# Minibinder design review: a helix-turn-helix protein target

The target was a helix-turn-helix domain-containing protein from Pseudomonadota.

Target sequence: MRTLDKARQVIPPALSANDIEMARVAQRCIMEALDHSRAAAITLTTDSGEHRTVDVPPAALKLIGQLLGAMSEGRPIALVPSSQEFSTVEAAHFLNVSRPFVVKEIDAGRLPHRLVGSHRRVAFEDLIAYARKMREQQESALERLAENARELGLDY

Starting minibinder: GKVEVDVRIDEDGNITETVRPDGGEVSPEEIAIAIGIALVIAHILRAENPDRRPRTIRITVELLN

Predicted structure:
Amino acid sequence: MRTLDKARQVIPPALSANDIEMARVAQRCIMEALDHSRAAAITLTTDSGEHRTVDVPPAALKLIGQLLGAMSEGRPIALVPSSQEFSTVEAAHFLNVSRPFVVKEIDAGRLPHRLVGSHRRVAFEDLIAYARKMREQQESALERLAENARELGLDY
Amino acid sequence: GKVEVDVRIDEDGNITETVRPDGGEVSPEEIAIAIGIALVIAHILRAENPDRRPRTIRITVELLN
Repeated sequence: MRTLDKARQVIPPALSANDIEMARVAQRCIMEALDHSRAAAITLTTDSGEHRTVDVPPAALKLIGQLLGAMSEGRPIALVPSSQEFSTVEAAHFLNVSRPFVVKEIDAGRLPHRLVGSHRRVAFEDLIAYARKMREQQESALERLAENARELGLDY
Repeated sequence: GKVEVDVRIDEDGNITETVRPDGGEVSPEEIAIAIGIALVIAHILRAENPDRRPRTIRITVELLN
């Protein structure tokens, strides 16, 4: 478990045997859909009839699959609140890059931050936006990288 | 194809999922994905609601091509 000390953990519920099996089947089907680069649209509708639709890109669908796998096995899951701020070490872990890379991006103004004393903090929304920009820039060069991602399968 | 899943979280925190029948062409794989997504969302919503107010949410999932 990483040092996101204020992250809210989802304690795995005691799933019924049927729910465990459904979680495993759903995970498998999600990973197969990801092999074809599929996305999803999810609509949440409340009792009052209010609704919101969210497009779920393949990377988010991958996270849902990972959550289902952990739930089926009773492993703890760390959820990150949307208000969470990240240190540079935590941001580096989230982006799967080095801490010096994060500091360089902050100093260049490409990753928004604020200071708490001498410590840099990065809002979760800015970190997600930065990660999306990285992907978009990679996609502009992308005949070979899309094929490589497909060849790596569920790694990503 | 669209899959609709009705999720209820009762005052004790019990989660019930009901897949609504769809007259359209929906594969078993799409149904399984929708149930899995609904399960994840239900657990997140339960964790975010310590007061245990009953909630009913309809989750509609459509895989995009």

All structures and binding effects described here were predicted computationally and are not experimental measurements.

## 1. A32P

Against the target, the A32P variant was predicted to perform on par with the parent sequence, here the starting design. Ala32, in the binder's helix, only grazed target Val25, Ala26 and Cys29. Proline's nonpolar ring sat more firmly against Val25 and Cys29, but brought no clear benefit and was not adopted.

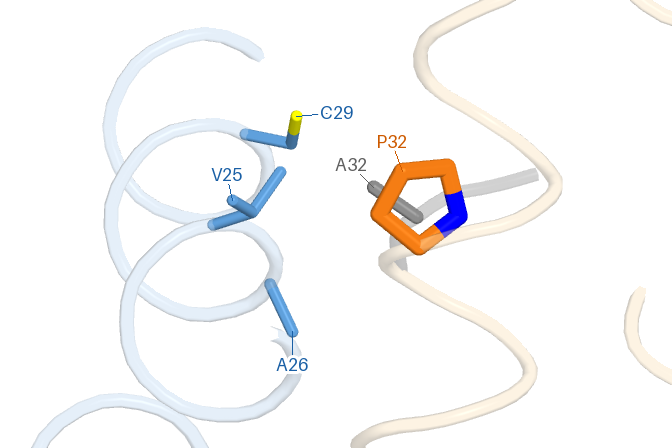
A32P beside target Val25, Ala26 and Cys29, with the old side chain gray, the new one orange and target residues blue. These views use one predicted model apiece and draw its polar contacts as dashes; a bond that most other predictions lack is treated as absent in the text.

## 2. A32N + I41V + L64N

Introduced into this binder, A32N + I41V + L64N was a predicted setback for binding. No reliable complex emerged, leaving the cause uncertain. Leu64, on the binder's third strand, had covered target Ala39, Ala40 and Ala41. Polar asparagines there and at position 32 may have suited their nonpolar surroundings poorly, while valine shortened a helix residue that only just reached target Ile42 and Leu44.

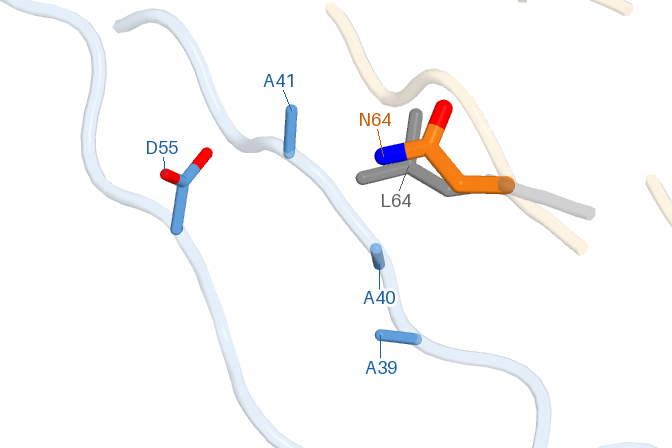
L64N with target Ala39, Ala40, Ala41 and Asp55.

## 3. H43V + A47W + L64Y

The H43V + A47W + L64Y variant probably bound about as well as the parent sequence, in the prediction. In the binder's helix, Val43 kept histidine's contacts with target Pro13 and Met71, and Trp47 reached target Val10 where alanine had made no lasting contact. Tyr64 preserved leucine's packing and its backbone hydrogen bond to target Ala39. Elsewhere, binder Glu30 gained a salt bridge to target Arg38, but binder Glu17 approached the similarly charged target Asp19. Gains and costs may have cancelled.

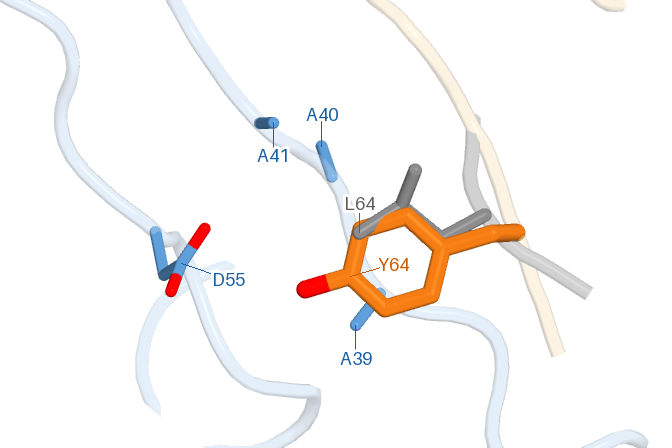
L64Y with target Ala39, Ala40, Ala41 and Asp55.

## 4. E29D + E30K + E48M

The E29D + E30K + E48M variant was computed to bind no differently from the parent sequence. All three replacements lay in the binder's helix. Asp29 still met target Cys29 but lay near the acidic target Glu32, and Lys30 put a positive charge beside target Arg38. Met48 lost glutamate's faint contact with target Arg8. The like-charge pairings carried no evident net penalty, perhaps because solvent screened them.

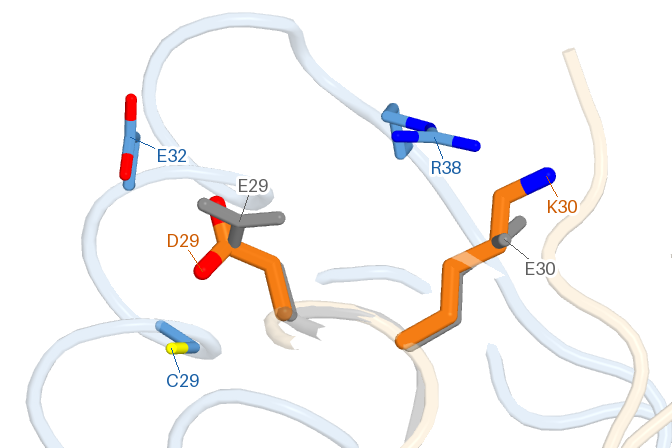
E29D and E30K with target Cys29, Glu32 and Arg38.

## 5. A32M + I44Y + L63Y

Variant A32M + I44Y + L63Y was predicted to lower affinity. Previously, binder Ala32 had brushed the target helix around Val25, Ile44 had skimmed target Leu79, and Leu63 had rested on target Arg38. Each replacement added bulk, so crowding was plausible, but there was no dependable modelled complex to confirm it. The starting design remained the parent sequence.

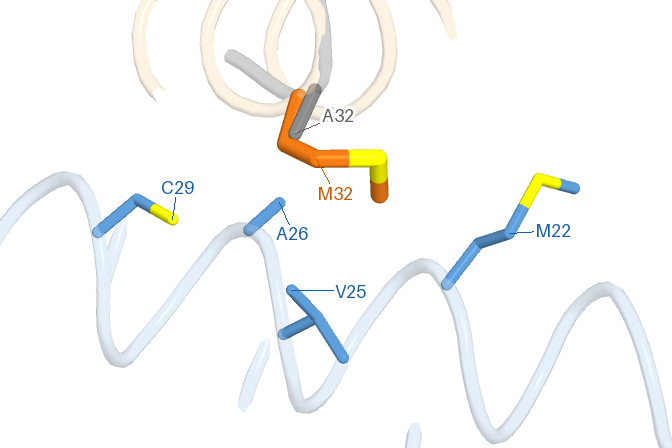
A32M with target Met22, Val25, Ala26 and Cys29.

## 6. A32P + I35Q + T56Y

Against the target, A32P + I35Q + T56Y was predicted to outperform the parent sequence. Pro32 again settled on target Val25 and Cys29, and Gln35 kept isoleucine's contact with target Met22, which binder Leu39 now also reached. On the binder's third strand, Tyr56 lay against target Asp47, which the smaller threonine had scarcely met. Since A32P alone had been neutral, the gain presumably needed one or both of the other replacements. All three were carried forward.

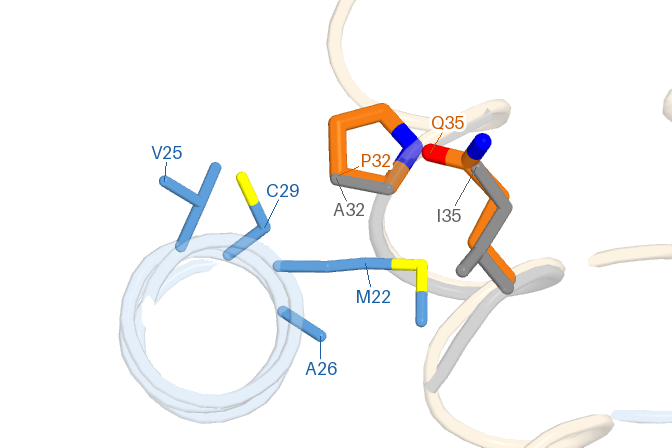
A32P and I35Q with target Met22, Val25, Ala26 and Cys29.

## 7. A47K

Introduced into the new parent sequence, A47K was a neutral change for predicted binding. Binder Ala47 had been hydrogen-bonding to target Arg8 through its backbone. Lysine lacked that bond and only brushed target Val10, while binder Ile41 lost its hold on target Leu44. Neither contact appeared essential, and alanine stayed.

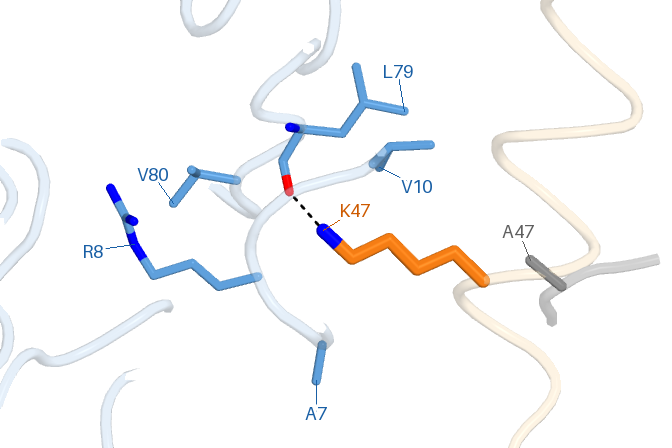
A47K with target Ala7, Arg8, Val10, Leu79 and Val80.

## 8. A47Q

The A47Q variant was expected to bind about as well as the parent sequence. Glutamine gave up the bond to target Arg8 and found no steady partner, and binder Ile41 again left target Leu44. With both charged and neutral polar side chains tolerated, position 47 seemed to contribute little. It remained alanine.

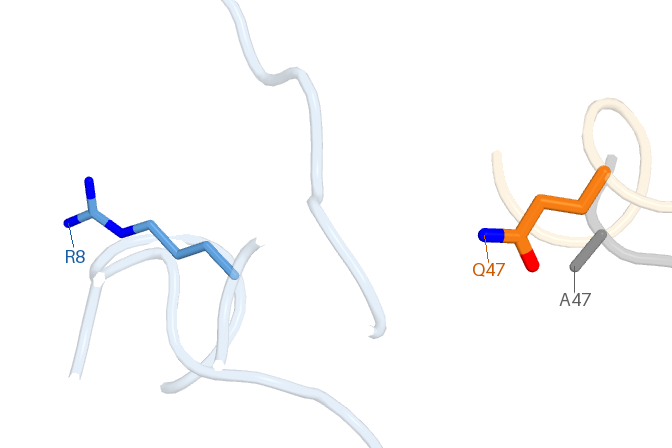
A47Q with target Arg8.

## 9. E48L

The E48L variant was a stronger predicted binder than the parent sequence and took its place. Binder Glu48 had only grazed target Arg8, without a salt bridge. Leucine brushed both Arg8 and Leu79, and binder Ile41 gained packing against target Ile42. A nonpolar residue may have helped seat the helix, although such light contacts did not fully explain the gain, and methionine here had been part of a neutral combination.

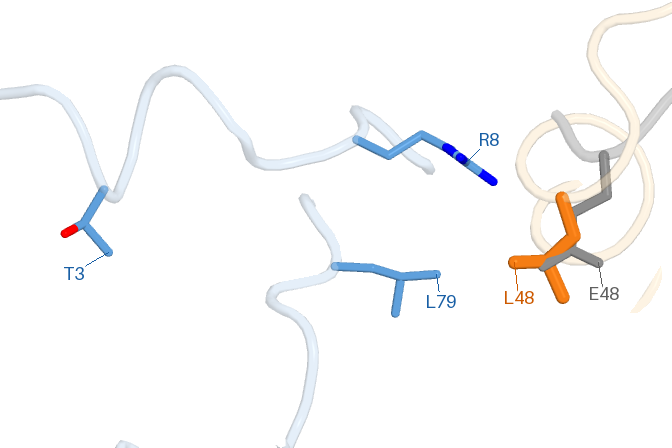
E48L with target Thr3, Arg8 and Leu79.

## 10. I37M + H43V + I59F

Variant I37M + H43V + I59F was predicted to lower affinity sharply. In the parent sequence, binder His43 now hydrogen-bonded to the backbone of target Val10 and lay against Val10, Ile11 and Pro12. Valine exchanged all of that for contact with target Met71. Binder Met37 shifted from target Ile42 to Ile64, while Phe59 on the strand added Ile42 to its contact with target Leu44. Binder Ile41 lost Ile42, suggesting that the larger side chains had disturbed the hydrophobic core of the interface.

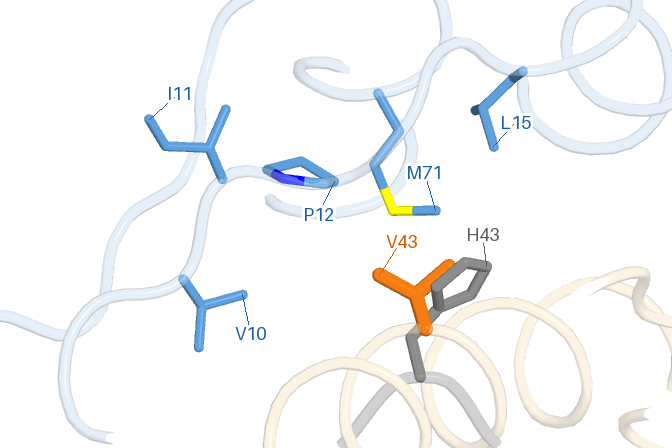
H43V with target Val10, Ile11, Pro12, Leu15 and Met71.

## 11. H43V

Against the target, H43V alone was predicted to perform worse than the parent sequence. Valine's side chain could not supply histidine's hydrogen bond and made only glancing contact with target Val10 and Met71. Binder Ile41 again lost target Ile42. The smaller drop implied that I37M, I59F or both had added to the cost in variant 10. H43V may have been tolerated in variant 3 because histidine had no such bond to lose then, or because the accompanying replacements compensated.

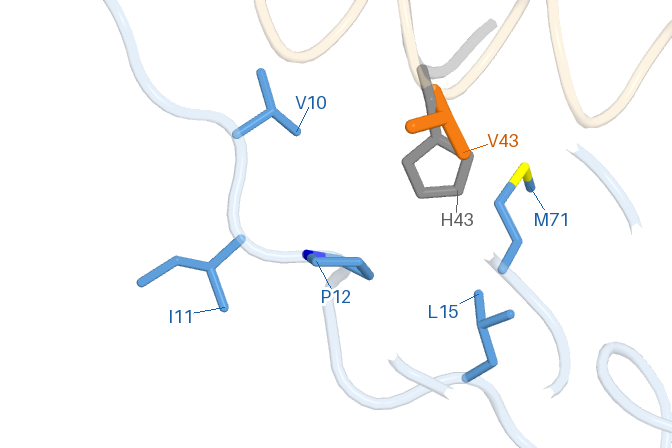
H43V on its own, with target Val10, Ile11, Pro12, Leu15 and Met71.

## 12. L39F

Introduced into this binder, L39F left predicted binding essentially unchanged. Leu39, in the binder's helix, sat against target Asp19, Met22 and Met71. Phenylalanine kept those partners and extended to target Leu15, while binder Ile37 picked up target Leu61. The site evidently had room for an aromatic ring but did not reward it, so leucine stayed.

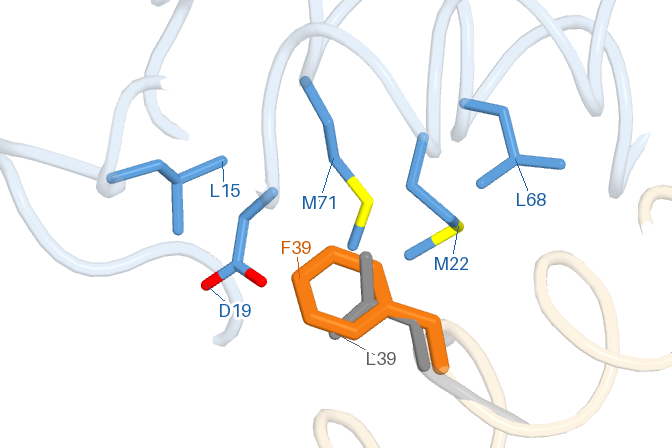
L39F with target Leu15, Asp19, Met22, Leu68 and Met71.

## 13. I33V + Q35R + L39A

The I33V + Q35R + L39A variant was predicted to bind far more weakly than the parent sequence. Binder Val33 still met target Cys29 and Ile30, and Arg35 still met target Met22. Ala39, however, lost target Asp19 and hardly reached Met22 and Met71. That unfilled space was the likeliest cause, though L39A was not tested alone.

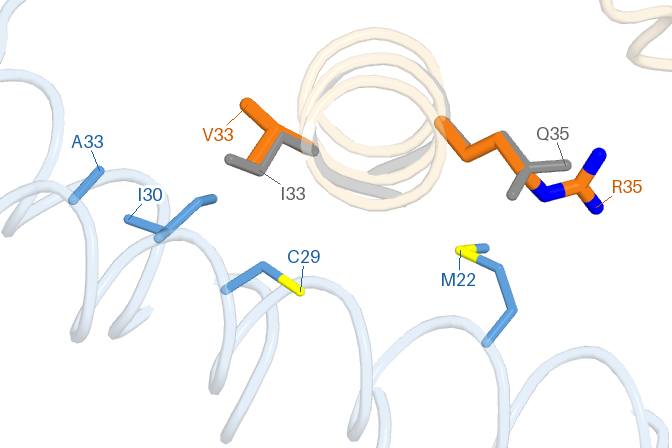
I33V and Q35R with target Met22, Cys29, Ile30 and Ala33.

## 14. P32A + L48Q + L64P

The P32A + L48Q + L64P variant was a weaker predicted binder than the parent sequence. Binder Ala32 loosened the contact with target Val25 and Cys29, and Gln48 had no stable partner. Pro64, lacking a backbone amide hydrogen, lost leucine's hydrogen bonds to target Arg38 and Ala39 and its packing across Ala39 to Ala41. Fraying of the strand pairing was plausible, but removing the favorable Leu48 could also have contributed.

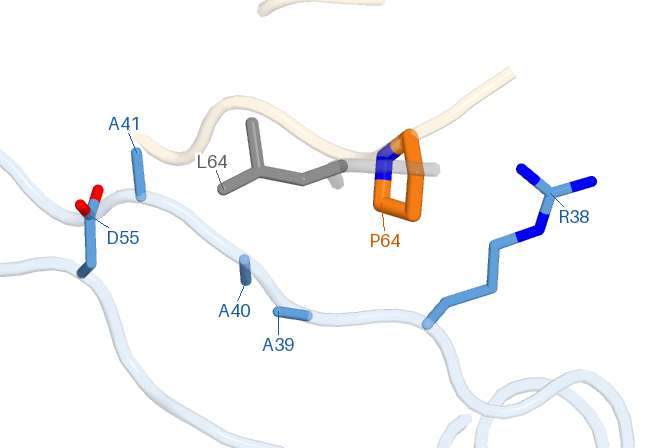
L64P with target Arg38, Ala39, Ala40, Ala41 and Asp55.

## 15. K2P + L63M + L64Y

Variant K2P + L63M + L64Y was predicted to enhance affinity and became the parent sequence. Binder position 2, in a loop, made no steady target contact before or after. Flexible Met63 spread from leucine's partner, target Arg38, onto Ala39 and Ala40. Tyr64 lost the hydrogen bond to Arg38 but kept the one to Ala39 and still covered the target's alanines. Binder Glu29 and Glu30 both gained salt bridges to Arg38. Better packing and charge pairing there could explain the gain, though no replacement was isolated.

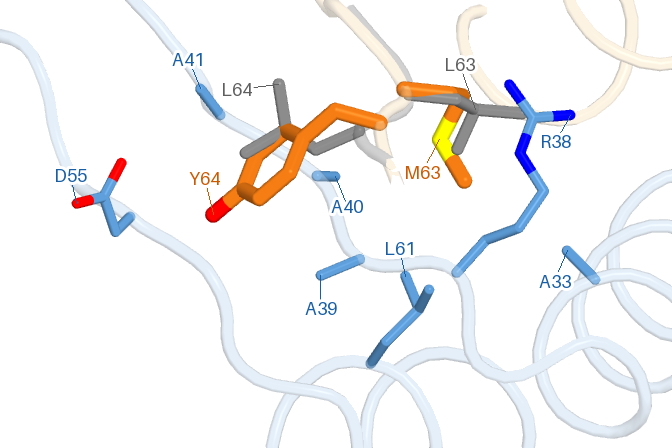
L64Y and L63M with target Ala33, Arg38, Ala39, Ala40, Ala41, Asp55 and Leu61.

## 16. L39I

Against the target, L39I was predicted to perform worse than the parent sequence and was not kept. Isoleucine retained target Asp19 and Met22 but lost Met71, and binder Glu17 drew near the like-charged Asp19. Branching closer to the backbone probably limited its reach, since leucine and phenylalanine had both met Met71.

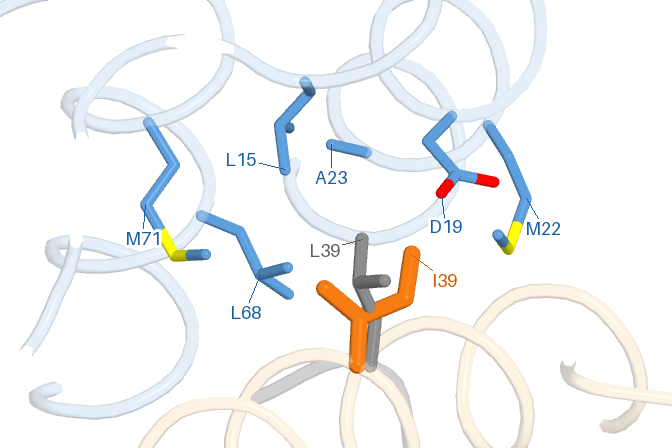
L39I with target Leu15, Asp19, Met22, Ala23, Leu68 and Met71.

## What the predictions favored

The best design was variant 15, carrying K2P + A32P + I35Q + E48L + T56Y + L63M + L64Y. It was predicted to bind far better than the starting design, with a confidently modelled interface.

Final sequence: GPVEVDVRIDEDGNITETVRPDGGEVSPEEIPIAQGIALVIAHILRALNPDRRPRYIRITVEMYN

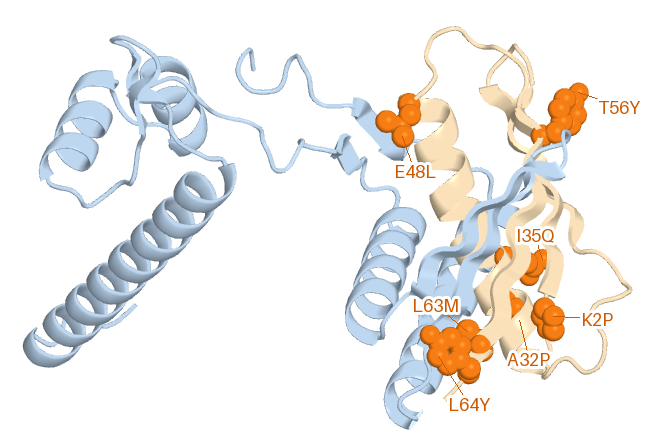
The final complex, with the target pale blue, the binder pale orange and side chains that differ from the start as orange spheres.

The predictions favored a largely nonpolar helix face beside a paired strand. Binder Pro32 and Ile33 covered the target helix around Cys29, while Ile37, Ile41, Ile57 and Ile59 enclosed target Ile42 and Leu44. Position 39 appeared to need a hydrophobic side chain spanning target Met22 and Met71, as leucine or phenylalanine did. Histidine was preferred to valine at 43, probably for its bond to the Val10 backbone, and leucine to glutamate at 48. Position 47 was permissive.

Along the strand, binder residues 58, 60, 62 and 64 formed backbone hydrogen bonds with target Thr45, Thr43, Ala41 and Ala39. Improved combinations placed tyrosine at 56, methionine at 63 and tyrosine at 64. Glutamates at 29 and 30 complemented target Arg38, although an earlier variant tolerated their replacement.

The predictions argued most directly against isoleucine at 39 and valine at 43. Alanine at 39, added bulk at 37 and 59, and proline or asparagine at 64 also warranted caution, though each was seen only alongside other replacements.